Interviewer: The target is a putative gamma-glutamylcyclotransferase from Desulfocapsaceae: MNLFTYGTLMVPEIMHQVAGCTLQSVEVSLEGYVRYGVQGEQYPGVTVQDGSSVDGILYLDVGPEALRRLDAFEGKMYSREPVTVMGKNDQKSLEAMVYVFRPEYEHLLTGESWDLQRFLQNGREIFEQQYTGFEELQS

The starting design is a 68-residue minibinder: SREFAIKTVETIEREEEVLPELEEKLRRLIEEGAPIKEILSVARTVQRAYIRIRKLFRTLIRALEALQ

Predicted complex (target, then binder):
């Protein structure tokens, strides 16, 4: 199973911590979705939007245990959905899954773009201290 | 792949399962004369759910075409 990521999981150290393993990755884009920040949070969500696209990282061969940990980490506001993504270097179509913001929670999306560099500079520390999804990984 | 197509169908079915309840809520709120803002909120949620299902069918068709 391949997993398209567009937010905090694009940070390799965060992905390794959550998935519990090292995964190979490639740069891809997802058409027909838009990425916004989440109200009061350091992480983003994506939702369907014709004409928009999202650049991100595709993690390859994500196993069942890693997916279980990722589902618990992402929580109830996201659902894992099948999509097709495009390789940035070869324009090849790849089958993937993506965590999409559920329609009933879309009112929490700010409508402002979310930026990885801004997250790395200002938001990452807050996210790692405050995001309750890390607690779902404790057993 | 065939597994991906099956998983996409399963995802469509899961998204469809919540719609009857939301549509009944929408009908009830209209019949009761609930505040328009509340009615619109539910109607938009239903609309967004149908948009997601349409996107999933696009994904399914692409996956099936890749099997030809």

Where do they meet?

Designer: The binder's first helix lies against a target strand carrying Glu81, Pro82 and Val83. Its second helix touches that strand too, and extends across the target's Val48, Asp50, Pro103 and Glu106. The site mixes small nonpolar patches with acidic side chains. Every structure here, and every rise, fall or lack of change in affinity, is computed rather than measured.

Interviewer: Take R52M. The binder's Arg52 forms a salt bridge with target Glu81, hydrogen-bonds to Ser79 and the Phe101 backbone, and touches Pro103, close to the like charge of Arg102.

Designer: Predicted affinity is lower, so the starting design remains the running best. Methionine rests against target Val48 and Val100 but makes none of those polar bonds. The new packing and relief from repulsion probably fail to repay that loss.

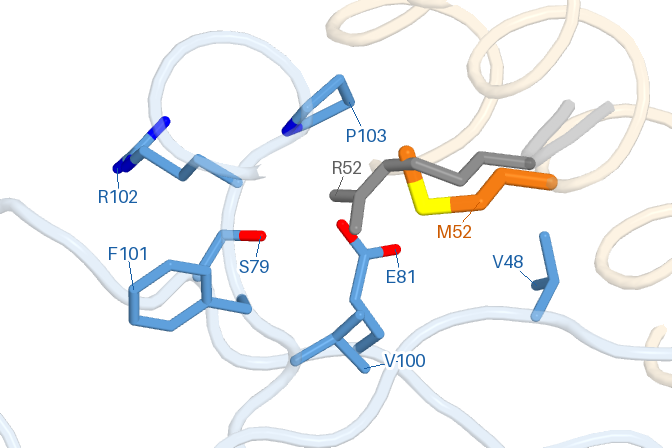
R52M near target Val48, Ser79, Glu81 and Val100, with the old side chain gray, the new one orange and target residues blue. In every panel, a dashed line is a polar contact in that particular model; the description keeps to bonds found in a majority of the models.

Interviewer: What about F4Y? The binder's Phe4 sits against target Pro82, Val83 and Glu95.

Designer: Predicted affinity is about the same, and Phe4 stays. Tyrosine keeps a ring on target Pro82 and adds hydrogen bonds to the Val83 and Ala96 backbones. Those bonds may only replace ones the same groups would otherwise make with water.

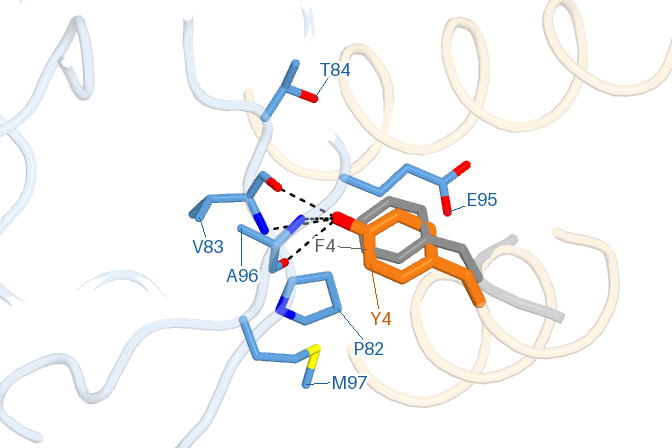
F4Y beside target Pro82, Val83, Glu95 and Ala96.

Interviewer: The binder's Thr11 touches target Glu81 and Pro82. What does T11Y do?

Designer: It leaves predicted affinity essentially unchanged and is not kept. Tyrosine also reaches target Arg80 and Met97, hydrogen-bonding to the Arg80 backbone. Meanwhile the binder's Lys7 and Thr45 lose their contacts, which may offset the gain.

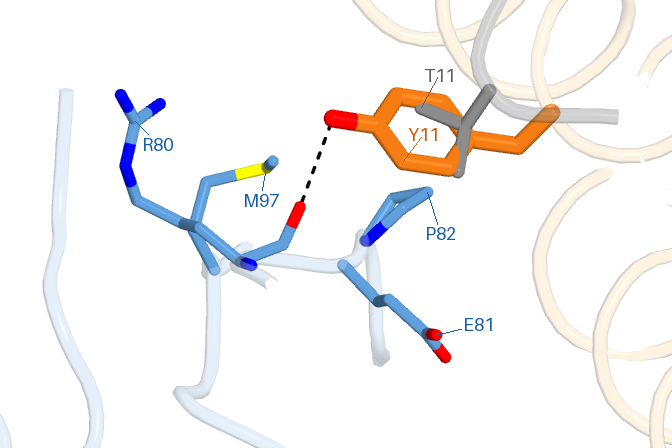
T11Y with target Arg80, Glu81, Pro82 and Met97.

Interviewer: And F4W, replacing the binder's phenyl ring on target Pro82, Val83 and Glu95?

Designer: That design has lower predicted affinity than the running best. Tryptophan still touches target Pro82 and Glu95, trading Val83 for Ala96. Its larger double ring may fit this spot less comfortably than phenylalanine or tyrosine.

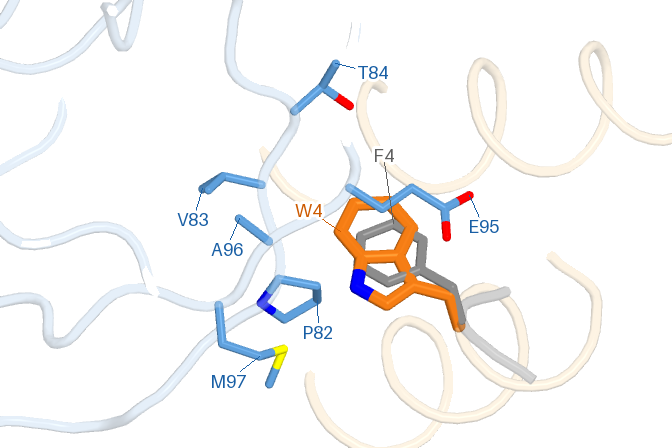
F4W among target Pro82, Val83, Glu95 and Ala96.

Interviewer: The binder's Glu15 lies near another negative charge, target Glu81. How does E15Q fare?

Designer: There is no appreciable change in predicted affinity, so the running best stands. Glutamine replaces the repulsion with a hydrogen bond to target Glu81, but the binder's Ser1, Lys7 and Thr45 give up contacts. Removing this charge is apparently not enough by itself.

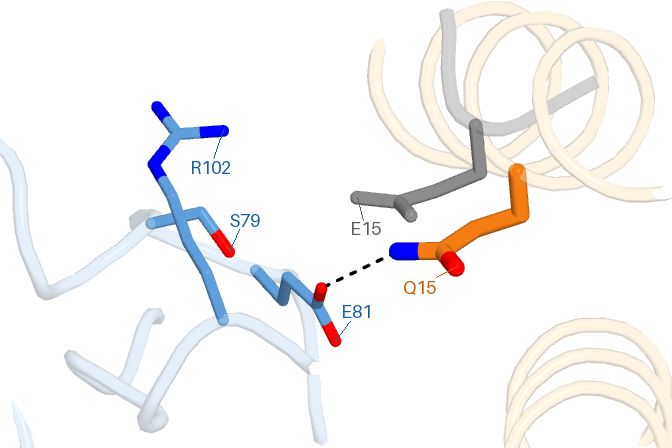
E15Q near target Ser79, Glu81 and Arg102.

Interviewer: Suppose K7E comes with E15S. The binder's Lys7 touches target Met1, and its Glu15 again starts beside target Glu81.

Designer: Predicted affinity stays level, and neither edit is carried forward. The binder's Glu7 lies against target Met97, while its Ser15 has no lasting contact. Serine removes the repulsion but is probably too short to bond across the gap.

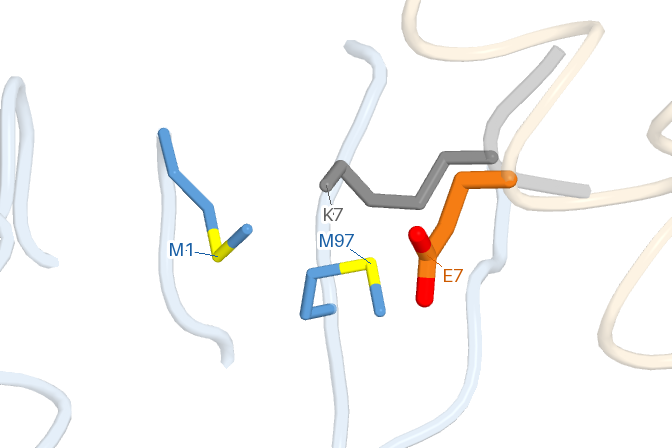
K7E with target Met1 and Met97.

Interviewer: What happens with R58Y, where the binder's Arg58 forms a salt bridge with target Asp50?

Designer: Predicted affinity hardly moves, and Arg58 stays. Tyrosine finds no stable partner on the target, so the bridge seems to contribute little, as is common when water competes for the charges.

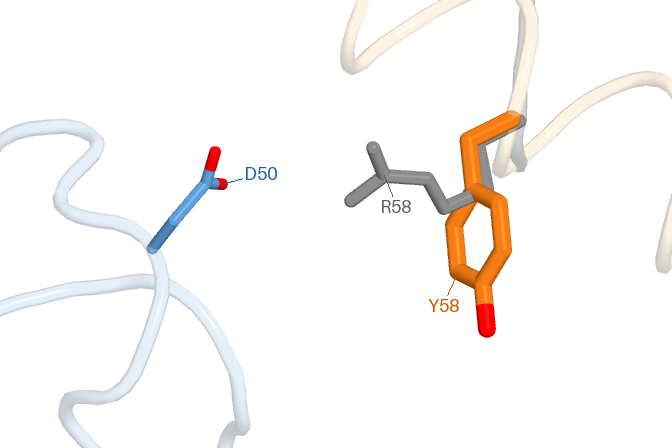
R58Y near target Asp50.

Interviewer: How about F4R, at the binder's contact with target Pro82, Val83 and Glu95?

Designer: Predicted affinity is far lower, and the edit is dropped. The binder cannot be placed reliably, so there are no new contacts to describe. A plausible reason is that a flexible, charged side chain substitutes poorly for a ring lying on proline and valine.

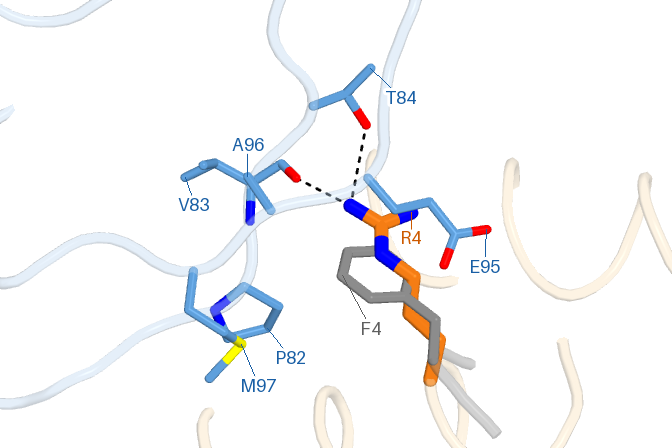
F4R with target Pro82, Val83 and Glu95.

Interviewer: Consider K55L with T59V. The binder's Lys55 touches target Gly32, Tyr33 and Val48 and hydrogen-bonds to the Glu31 backbone. Its Thr59 touches target Pro82 and Val83.

Designer: The pair gives much the same predicted affinity and is not adopted. Leucine preserves lysine's packing without the hydrogen bond, and valine retains only target Val83. That bond looks dispensable, although the two edits could mask each other.

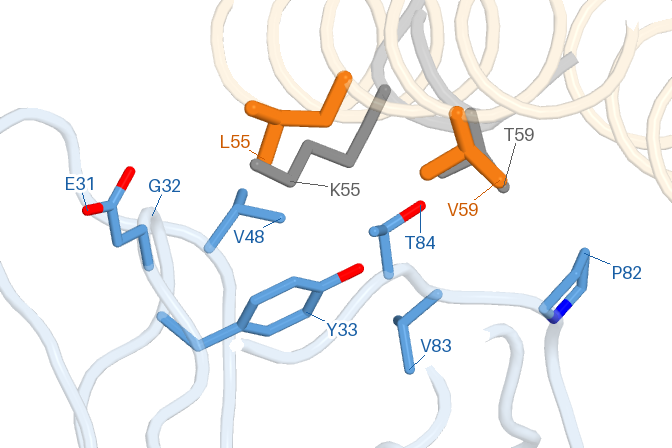
K55L and T59V with target Glu31, Gly32, Tyr33, Val48, Pro82 and Val83.

Interviewer: And R48L with R52A? The binder's Arg48 hydrogen-bonds to target Thr47 and the Val48 backbone, touches Pro103 and pairs with Glu106. Its Arg52 bonds to target Ser79, Glu81 and Phe101.

Designer: Predicted affinity comes out lower, so both arginines stay. Leucine still lies against target Pro103 and Glu106, while alanine only grazes Val48. Losing both sets of polar bonds is the likely cost, but this design cannot isolate the share due to R48L.

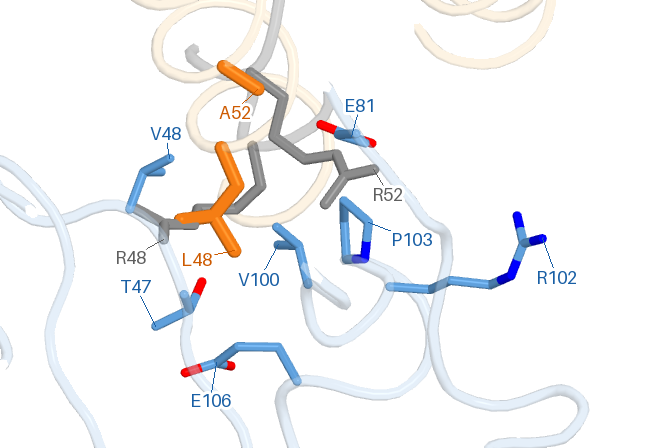
R48L and R52A among target Thr47, Val48, Glu81, Pro103 and Glu106.

Interviewer: What about K7I with E15N? These replace the binder's lysine on target Met1 and its glutamate near target Glu81.

Designer: Predicted affinity is higher, and this design becomes the running best. Isoleucine settles against target Met97, a suitable nonpolar partner, and asparagine hydrogen-bonds to Glu81. Hydrophobic packing and relief from repulsion may work together. E15Q bonds to the same residue with no predicted gain, which hints at a role for isoleucine, but neither new edit appears alone.

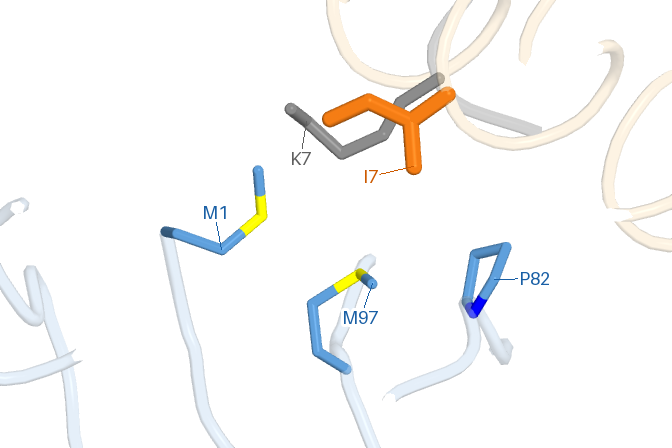
K7I near target Met1, Pro82 and Met97.

Interviewer: With those edits in place, what does Q47E do? The binder's Gln47 has no persistent target contact.

Designer: Predicted affinity is similar, and Gln47 stays. Glutamate does not engage the target either, so the added charge is probably too distant to matter.

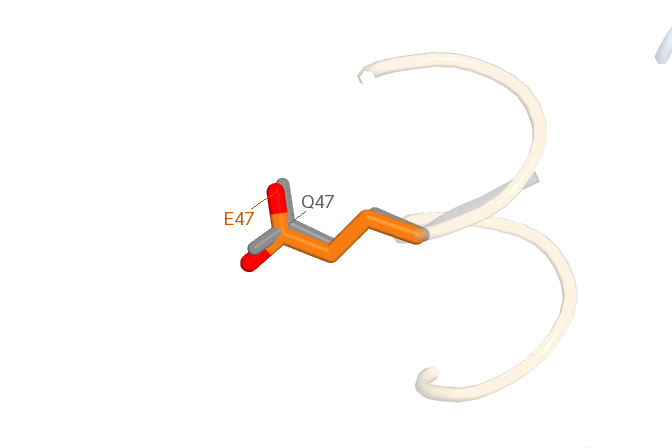
Q47E, with no target residue close enough to be drawn.

Interviewer: Take F4Y with T8Y. The binder's Phe4 now touches target Pro82, Glu95 and Ala96, and its Thr8 also rests on that proline.

Designer: This pair makes predicted affinity far lower and is discarded. The binder's Tyr8 touches target Pro82, but its Tyr4 shifts to target Met1. The binder also loses Ser1's backbone hydrogen bond and Thr59's packing. Since F4Y alone is neutral in the starting design, extra bulk at position 8, or two tyrosines together, may crowd the interface.

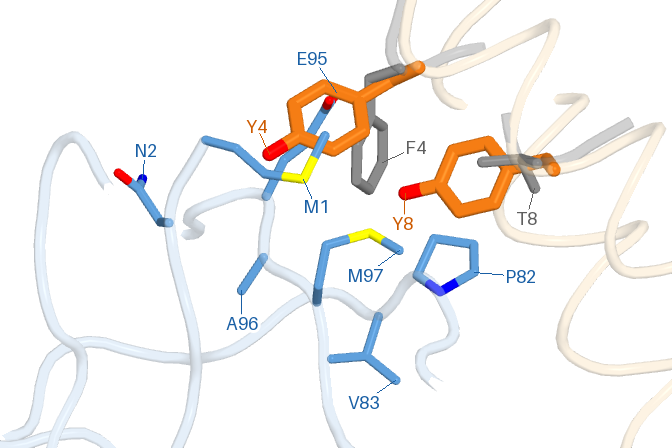
F4Y and T8Y with target Met1, Pro82, Val83, Glu95 and Ala96.

Interviewer: In the running best, the binder's Arg52 touches target Val48 and forms a salt bridge with Glu106. How does R52K compare?

Designer: Its predicted affinity is lower, so arginine remains. Lysine touches target Val48 and makes a salt bridge with Glu81 instead. Positive charge alone seems insufficient here. Arginine's longer reach and broad, hydrogen-bonding tip may better suit the space between the target's glutamates.

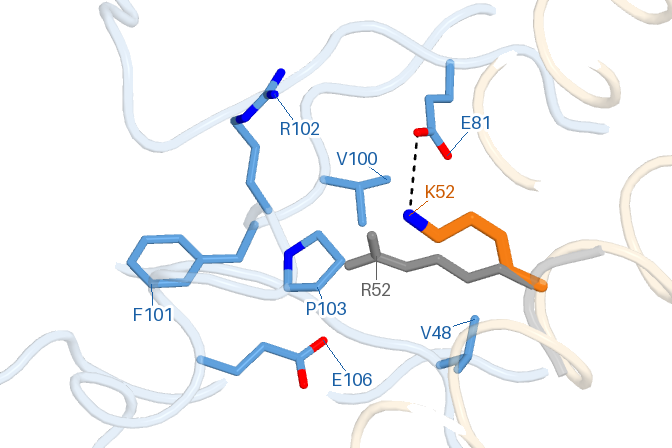
R52K among target Val48, Glu81 and Glu106.

Interviewer: What about K55N with L56I? The binder's Lys55 touches target Gly32, Tyr33 and Val48 and now pairs with Asp50. Its Leu56 sits on target Pro82.

Designer: Predicted affinity is roughly unchanged, and neither edit is kept. Asparagine only brushes target Gly32, Tyr33 and Val48, and isoleucine makes faint contact with Glu81 and Pro82. The original side chains may offer little net benefit over these replacements.

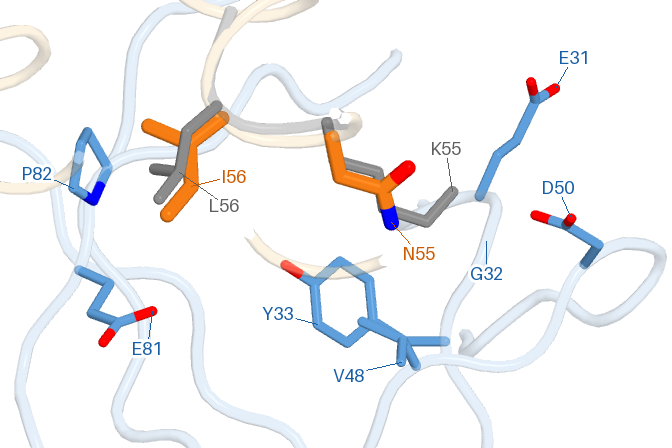
K55N and L56I near target Gly32, Tyr33, Val48, Asp50, Glu81 and Pro82.

Interviewer: And F4M with R52D? The binder's Phe4 contacts target Pro82, Glu95 and Ala96, while its Arg52 contacts target Val48 and Glu106.

Designer: The result is lower predicted affinity, leaving the running best as it is. Methionine keeps target Pro82 and Glu95, while aspartate scarcely reaches Val48 and Pro103. A short acid is probably ill suited to this acidic neighbourhood, though losing the aromatic ring may also contribute.

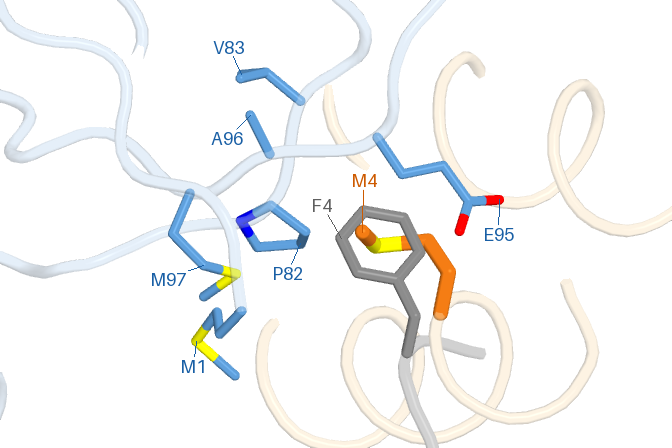
F4M beside target Pro82, Glu95 and Ala96.

Interviewer: What does K55A do to a binder whose Lys55 lies on target Gly32, Tyr33 and Val48 and pairs with Asp50?

Designer: It gives higher predicted affinity and joins the running best. Alanine touches only target Val48. Elsewhere, the binder's Ser1 and Arg48 regain hydrogen bonds to target Glu95 and Thr47, respectively, and its Thr45 returns to target Glu104, though some other packing is lost. The local contacts do not explain the gain. Alanine favors helices and is small, and that combination, which neither leucine nor asparagine matches, may help the helix settle.

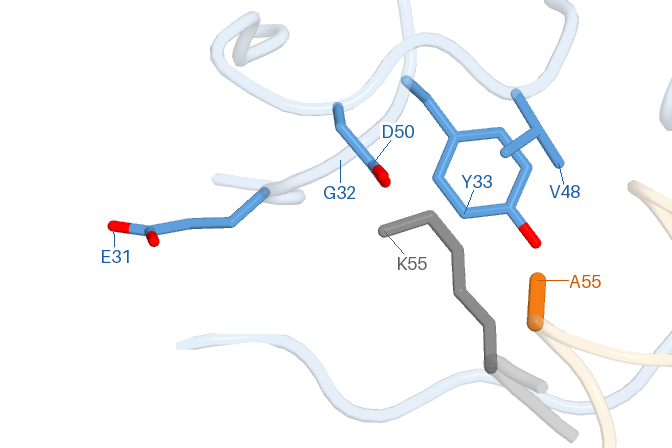
K55A with target Gly32, Tyr33, Val48 and Asp50.

Interviewer: How about S41A? The binder's Ser41 makes no consistent contact with the target.

Designer: Predicted affinity holds steady, and the edit is not kept. Alanine likewise stays clear of the target, which suggests this position has little influence on the interface.

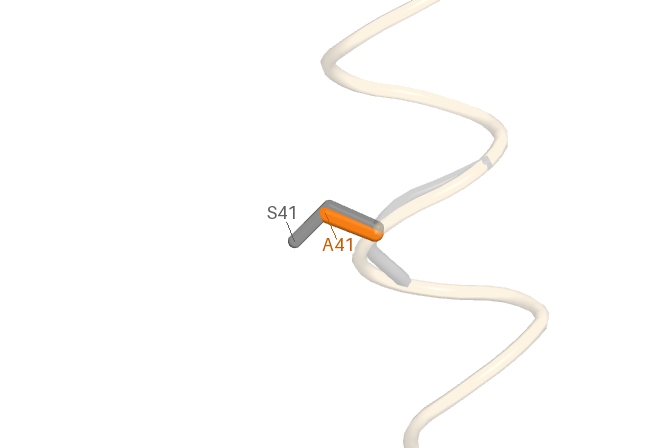
S41A, with no target residue near enough to be shown.

Interviewer: Which design is best overall?

Designer: The one carrying K7I, E15N and K55A: SREFAIITVETIERNEEVLPELEEKLRRLIEEGAPIKEILSVARTVQRAYIRIRALFRTLIRALEALQ

Its predicted affinity is far higher than the starting design's, and its interface is modelled with confidence.

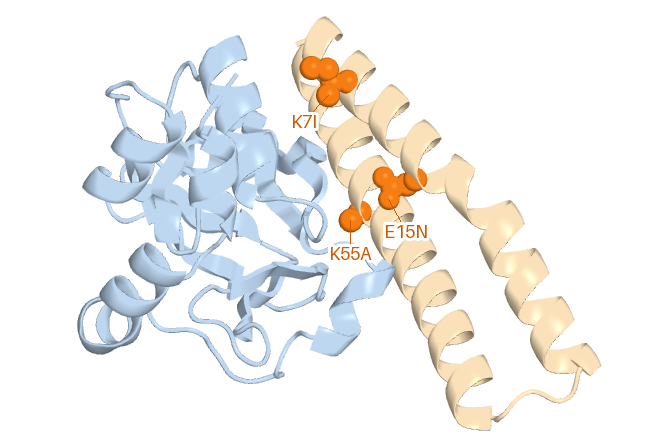
The whole final complex, with the target pale blue, the binder pale orange and the side chains that differ from the start as orange spheres.

Interviewer: So what does this target want from a binder?

Designer: The predictions favor a single aromatic ring at binder position 4, against target Pro82, and arginine at position 52, which in the best design bridges target Glu81 and Glu106 and hydrogen-bonds to the Phe101 backbone. The binder's Arg48 adds bonds to target Thr47, Val48 and Glu106, although its separate value is uncertain.

Around these, they favor nonpolar isoleucine at binder position 7, facing target Met97, together with neutral asparagine at 15, facing target Glu81. At binder position 55 they favor a small alanine over target Val48. Positions 11, 41, 47 and 58 tolerate the edits described.

They argue against tryptophan or arginine at binder position 4, paired tyrosines at 4 and 8, and replacing Arg52, even with lysine. Overall, they favor compact packing on the target's nonpolar patches, with arginine reaching its acidic groups.